Q: The target is a CHY-type domain-containing protein from Micrococcales: MRDAPLDSHGIRVHGLPIDAETRCVHWNGPSDVVAIRFHCCDRFYPCHDCHEAVADHPSEVWDADEREVHALLCGACGATHAIETYLGVESCPACGAAFNPGCRLHRHLYFG

The starting nanobody is: EVQLVESGGGLVQAGGSLRLSCVASGIAISSLRIAWYRQPPGNERDWVATIYRDRIRYADSVKGRFTVSRDNAKNTLYLQMNSLEPEDTATYYCWDSFNNIWGQGTLVTVSS

A model of the two together, with the target as the first chain:
């Protein structure tokens, strides 16, 4: 698959996003407004499948001592959050947008 | 309290070299995970390189041409840019990923 980046609030989101709130071809419901900065390349992707579809390298998880890194983008408002903050919430602390609760099942794909 | 100030940008001919500096204040640069980003005219910021502890990583587009180094005594991060191409024209920023602090940027223009 070819990378088809879009801008979300001045931040480039790689992979296969379909709108400026970081919904993608894989996850495009109303609450699918999260993009993750990947440890391997420091780029935002809407989901792990987007990274695997377009990246020329394997994904890497963030180390447990890196949880202060601002690796979470809320596509609804453009705020970034530390990994530790994201892991403790169900909605954006800045704007209140709900995050898809199913993302909890995929956290191991991003965070160690 | 934490501040990052970039400098060293300017006009340079294709094939030339330039060294950028990012001076940190309010915190020891050795404790930070710092990245260089660049924003080409009319485009979004894009990742260039990251340093954390002894690990340095580069975007594929700059590998072999750009080198990151750190001088802890001067609390300064450097980006040595060699073999510059017109496509390297951008405003270059340093980013403290732990505190989500960006510098003001320094403009690099590469002419053919």
């Amino acid at each position: 698959m070819r990378d088809a980046p879009l801008d979300s609030h001045g931040i480039r989101v790689h992979g296969l996003p379909i709108d400026a709130e970081t919904r993608c071809v894989h996850w495009n419901g109303p609450s699918d407004v999260v993009a993750i900065r990947f440890h391997c390349c420091d780029r935002f992707y809407p989901c792990h499948d987007c990274h695997e579809a377009v990246a020329d390298h394997p994904s890497e998880v963030w180390d447990a001592d890196e949880r202060e890194v601002h690796a979470l983008l809320c596509g609804a408002c453009g705020a970034t959050h530390a990994i530790e903050t994201y892991l403790g919430v169900e909605s954006c602390p800045a704007c209140g947008a709900a995050f898809n609760p199913g993302c909890r099942l995929h956290r191991h794909l991003y965070f160690g | 309290e934490v501040q990052l100030v970039e400098s060293g940008g300017g006009l340079v001919q294709a094939g030339g070299s330039l060294r950028l500096s990012c001076v940190a204040s309010g915190i020891a640069i050795s404790s930070l995970r710092i990245a260089w980003y660049r924003q080409p005219p009319g485009n979004e910021r894009d990742w260039v390189a990251t340093i954390y502890r002894d690990r340095i990583r580069y975007a594929d587009s700059v590998k072999g041409r750009f080198t990151v180094s750190r001088d802890n005594a001067k609390n300064t991060l450097y980006l040595q840019m060699n073999s510059l191409e017109p496509e390297d024209t951008a405003t270059y920023y340093c980013w403290d990923s732990f505190n989500n602090i960006w510098g003001q940027g320094t403009l690099v223009t590469v002419s053919s």

A: Every structure and binding effect described here, however plausible, is computed rather than measured.

Q: Numbering each chain sequentially, what does the nanobody edit set R33Q/Y52H/R53Y/F98Y do?

A: R33 forms salt bridges with target D42 and E66 and rests against W62. Y52 touches target E66, R53 pairs with target D65, and F98 lies against target E68 and V69. The variant is a poorer predicted binder, with no reliable placement. Removing two positive charges from an acidic patch may be the cause.

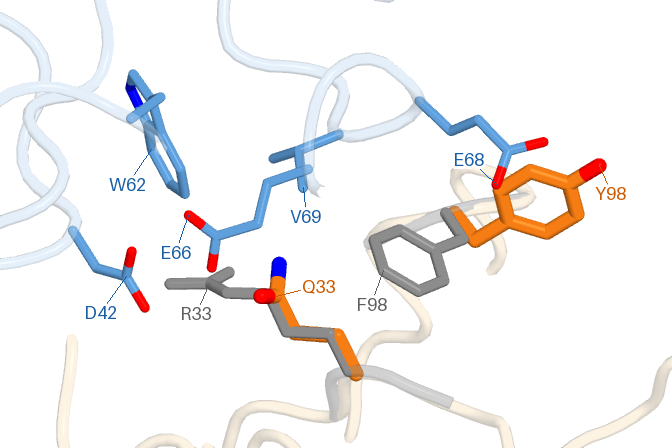
R33Q and F98Y near target D42, W62, E66, E68 and V69, with old side chains gray, new ones orange and target residues blue. Only one of the repeated predictions is pictured each time, with dashes for its possible hydrogen bonds; the text follows the consensus of the predictions, so the two can differ.

Q: What about R55L/R57H/W95Y/N100T?

A: R55 grazes target H39 and E60, R57 pairs with that E60, W95 leans on target R37, and N100 meets target H70 and T80. This is a poorer predicted binder whose position is uncertain. Losing the salt bridge could matter, but no edit is isolated.

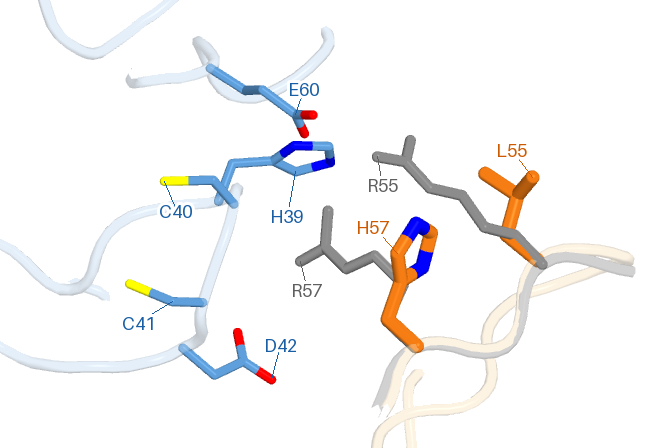
R57H and R55L overlaid on the parent's pose near target H39 and E60.

Q: And S97A alone?

A: S97 touches target V69 and makes a backbone hydrogen bond to target H70. Alanine gives a poorer predicted binder that cannot be placed confidently. The backbone bond needs no hydroxyl, so the contacts do not explain this.

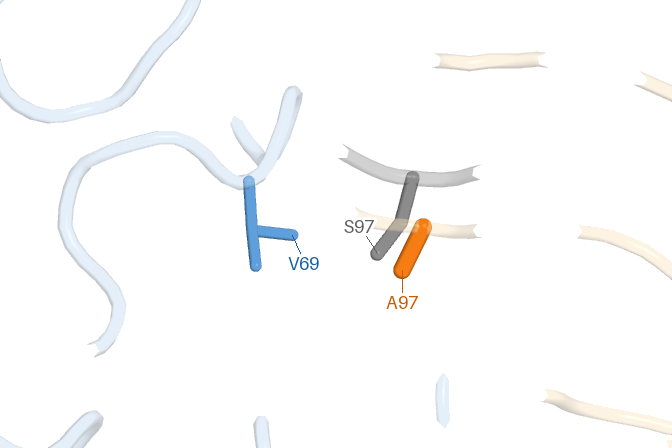
S97A beside target V69.

Q: How does T50Y/R57F/F98Y/N100L fare?

A: T50 hydrogen-bonds to target D42, R57 pairs with target E60, F98 touches target E68 and V69, and N100 hydrogen-bonds to target T80. A poorer predicted binder results, with no clear pose. Bulkier or greasier side chains may sacrifice those polar links.

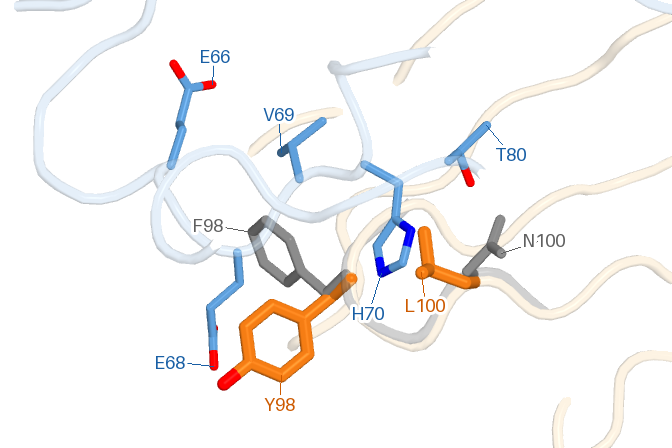
F98Y and N100L overlaid on the parent's pose near target E68, V69, H70 and T80.

Q: What happens with S97R?

A: Replacing the serine beside target V69 and H70 makes a poorer predicted binder. Its contacts are uncertain, though a long cation might crowd the site or repel target R37.

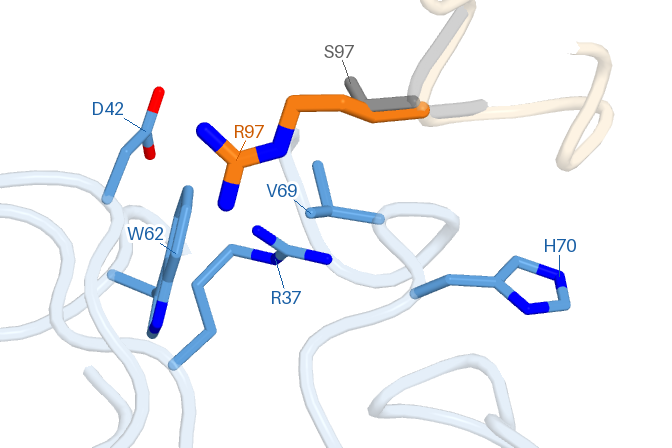
S97R overlaid on the parent's pose near target R37, V69 and H70.

Q: And T50S?

A: T50 hydrogen-bonds to target D42. The serine version is a better predicted binder and becomes the parent. S50 has no persistent target contact here, so its own contacts leave the gain unexplained.

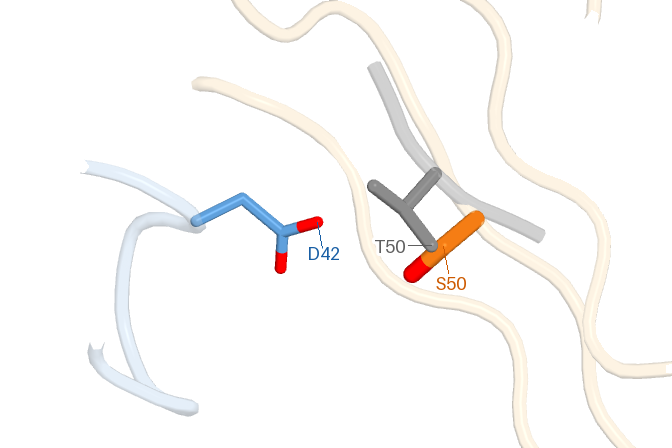
T50S beside target D42.

Q: On that parent, what does Y52R/R55D/S97R/N99W do?

A: Y52 now contacts target D65 and E66, while R55 pairs with target D63 and D65. S97 still meets target V69 and H70, and N99 grazes that histidine. The variant is a far poorer predicted binder, lacking a dependable pose. Putting aspartate beside two target carboxylates plausibly contributes.

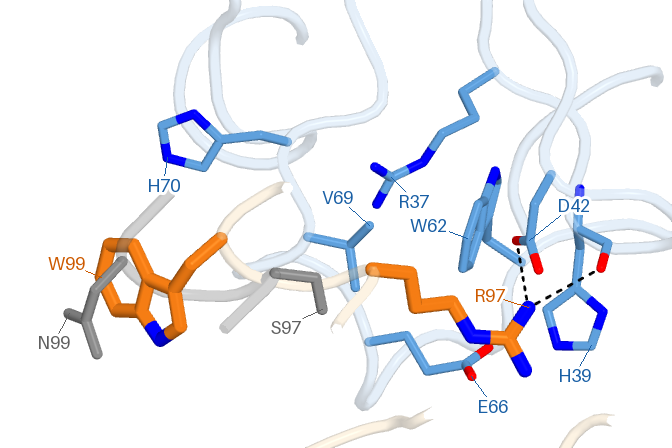
S97R and N99W with target R37, W62, V69 and H70.

Q: How does S97A do with S50 in place?

A: S97 has the same partners, target V69 and H70. This time alanine yields a far poorer predicted binder, again with no trustworthy placement to show why.

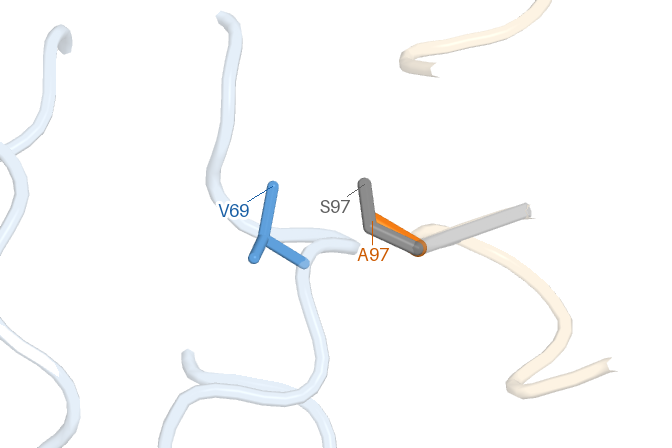
S97A overlaid on the parent's pose beside target V69.

Q: What about A59Q/S97A/F98H?

A: A59 has no lasting target contact, S97 meets target V69 and H70, and F98 touches target E68 and V69. This step gives a better predicted binder, and all three edits carry forward. Q59 hydrogen-bonds to target R43, A97 keeps the backbone bond, and H98 keeps the ring's partners. Framework E44 gains contact with target G10, and framework R45 makes backbone bonds to target G10 and R12, although R55 loses target D63. Since S97A alone hurts, one or both companions probably compensate.

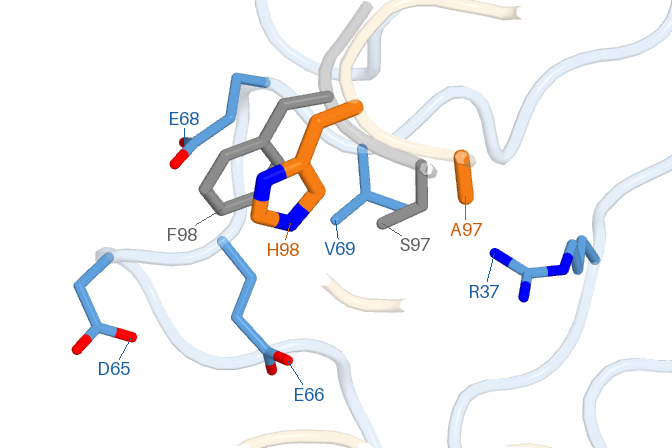
F98H and S97A near target E66, E68 and V69.

Q: What does Y52N do from there?

A: Y52 rests against target E66. With asparagine, the design is a far poorer predicted binder and has no settled pose. This parent may depend on the ring's packing.

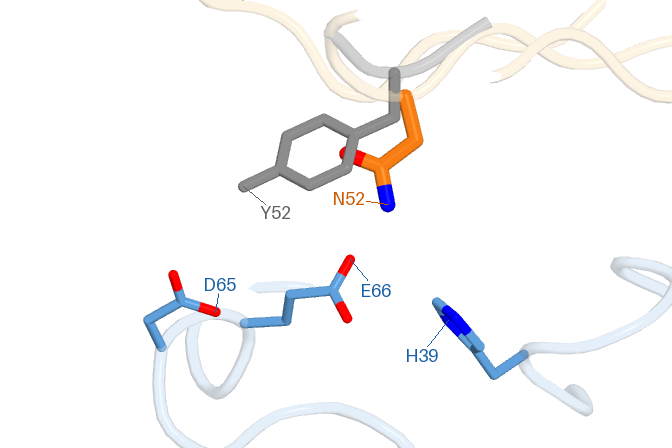
Y52N overlaid on the parent's pose near target H39, D65 and E66.

Q: And R33F/A97S/H98N?

A: R33 pairs with target D42 and E66, touches W62 and sits near the like-charged R37. A97 bonds to the backbone of target H70, and H98 touches target E68 and V69. The result is a poorer predicted binder. F33 nestles against target R37, D42, W62 and V69, S97 hydrogen-bonds to target R37, and N98 makes a backbone hydrogen bond with target H70. Binder Y52 and R55 gain bonds too, but Y37 loses its bond to target D42. The new contacts apparently cannot replace the salt bridges.

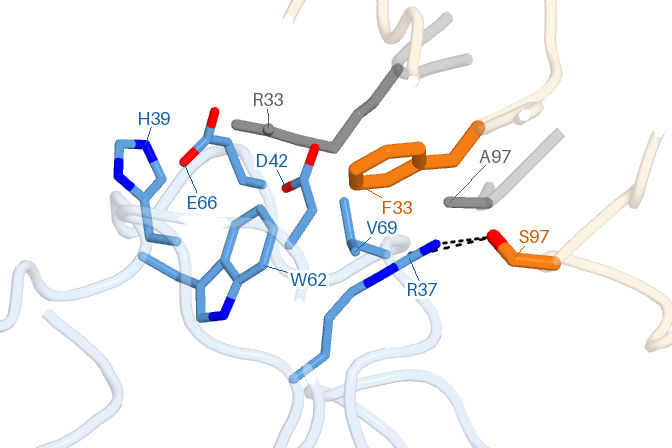
R33F and A97S near target R37, D42, W62 and E66.

Q: How about N99R?

A: N99 only brushes target H70. Arginine makes a far poorer predicted binder, with no reliable placement. So slight a contact does not explain the drop.

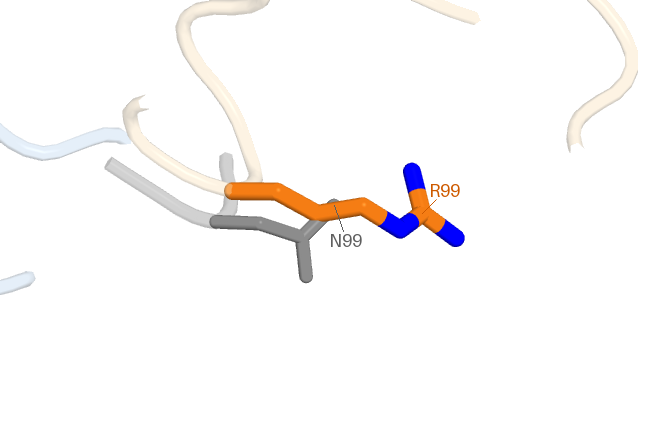
N99R, with no target residue close enough to draw.

Q: And S31K?

A: S31, in CDR1, has no regular target partner. The lysine variant is a far poorer predicted binder. Its pose is unresolved, and the contacts offer no reason.

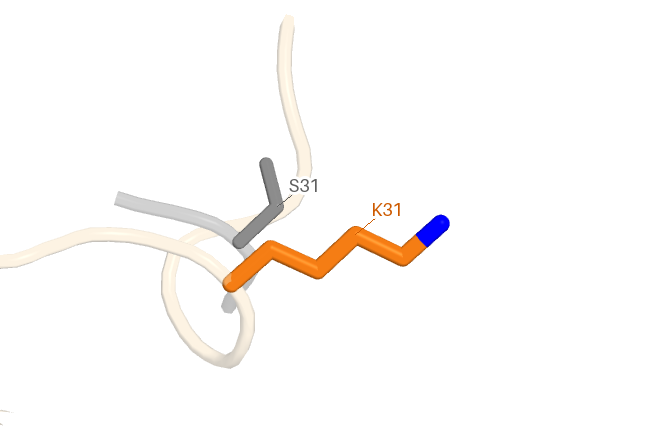
S31K, with no target residue within drawing range.

Q: What comes of R33K/Y52D/R53Q/W95R?

A: R33 pairs with target D42 and E66, Y52 touches that E66, R53 pairs with target D65, and W95 lies against target R37 and H70. Together the edits produce a far poorer predicted binder with uncertain contacts. Charge mismatch is plausible, since D52 would face target acids and R95 would face target R37.

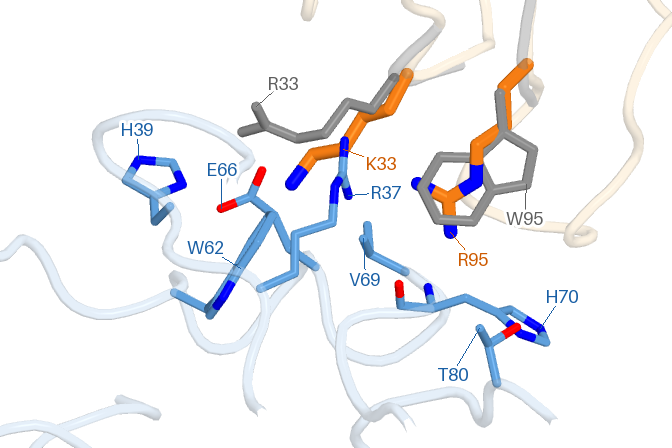
R33K and W95R overlaid on the parent's pose near target R37, W62, E66 and H70.

Q: What about S31K/Y52R/Q59A/H98F?

A: S31 lacks a steady partner, Y52 touches target E66, Q59 bonds to target R43, and H98 meets target E68 and V69. This is a far poorer predicted binder, without a clear pose. S31K already hurts alone, and undoing Q59 and H98 may add to the damage.

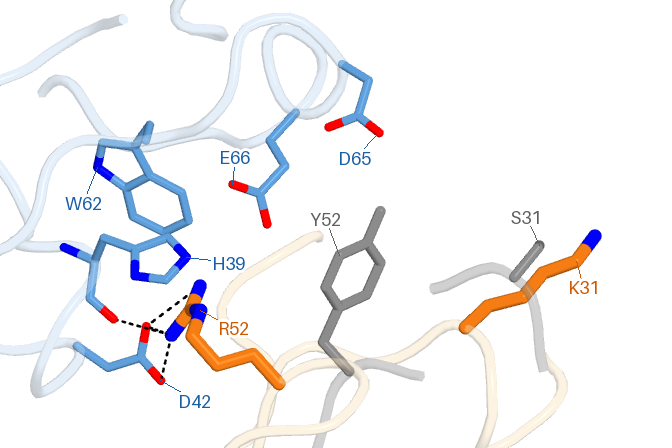
Y52R and S31K with target H39, D65 and E66.

Q: And S50R/Y52R/R53P/N99T?

A: In this parent S50 hydrogen-bonds to target D42. Y52 touches target E66, R53 pairs with target D65, and N99 skims target H70. The step yields a far poorer predicted binder that cannot be placed reliably. Arginine may be too large at position 50, and proline may distort CDR2.

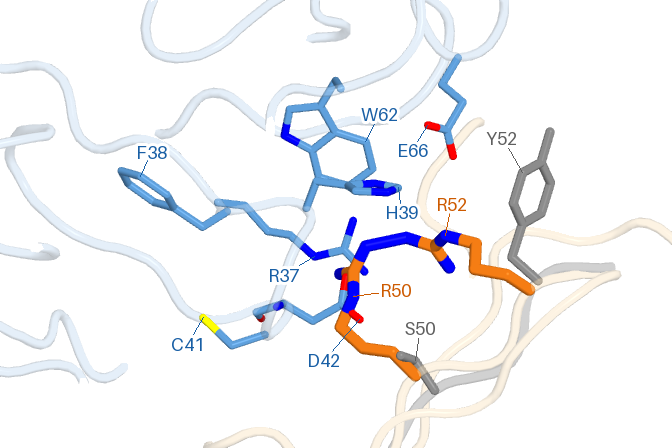
S50R and Y52R overlaid on the parent's pose near target H39, D42 and E66.

Q: How does S50T/Y52N/R53K/N99R fare?

A: The same residues start out against target D42, E66, D65 and H70, respectively. This combination is a better predicted binder and is kept. T50 retains the bond to target D42, while N52, K53 and R99 make no lasting contact. Binder R33 and W47 gain bonds to the backbones of target H39 and C41, respectively, and binder K63 pairs with target D56. R33 loses its bridge to target E66 but escapes the charge of target R37, and W95 leaves target H70. Y52N and N99R each hurt alone, so the gain may reflect a collective shift of the interface.

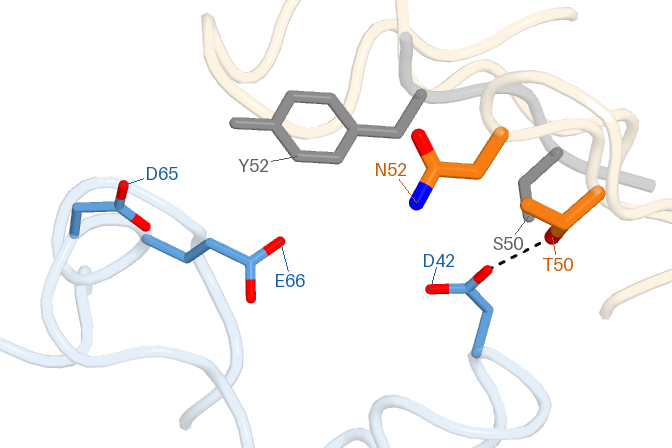
S50T and Y52N near target D42, D65 and E66.

Q: Which design is best overall?

A: That one, a far better predicted binder than the start, carrying Y52N/R53K/A59Q/S97A/F98H/N99R: EVQLVESGGGLVQAGGSLRLSCVASGIAISSLRIAWYRQPPGNERDWVATINKDRIRYQDSVKGRFTVSRDNAKNTLYLQMNSLEPEDTATYYCWDAHRNIWGQGTLVTVSS

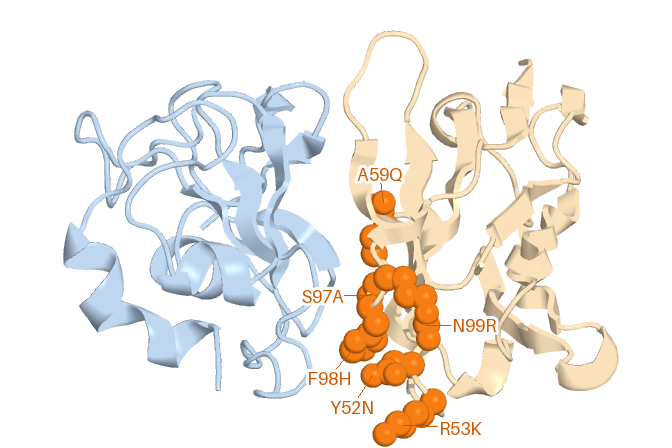
The final complex, with the target pale blue, the binder pale orange and side chains that differ from the start as orange spheres.

Q: What does this target want from a binder?

A: The predictions favor surrounding target D42 with arginine at binder position 33, a small hydroxyl side chain at 50, and the framework aromatics Y37 and W47. The framework carries much of the remaining interface: E44 and D46 complement target R12, D46 also pairs with target R43, and R45 supplies backbone bonds. These framework residues are never varied, so only their modelled contacts support them.

The favored design also has a polar glutamine at 59 for target R43, tryptophan at 95 against target R37 and V69, histidine at 98 against target E66, E68 and V69, and asparagine at 100 for target H70.

The predictions disfavor lysine at 31 and arginine at 97, along with combinations that replace R33, put bulk at 50 or aim acids at the target's acidic loop. Positions 52, 97 and 99 depend on context, since edits that weaken predicted binding alone appear in the best design.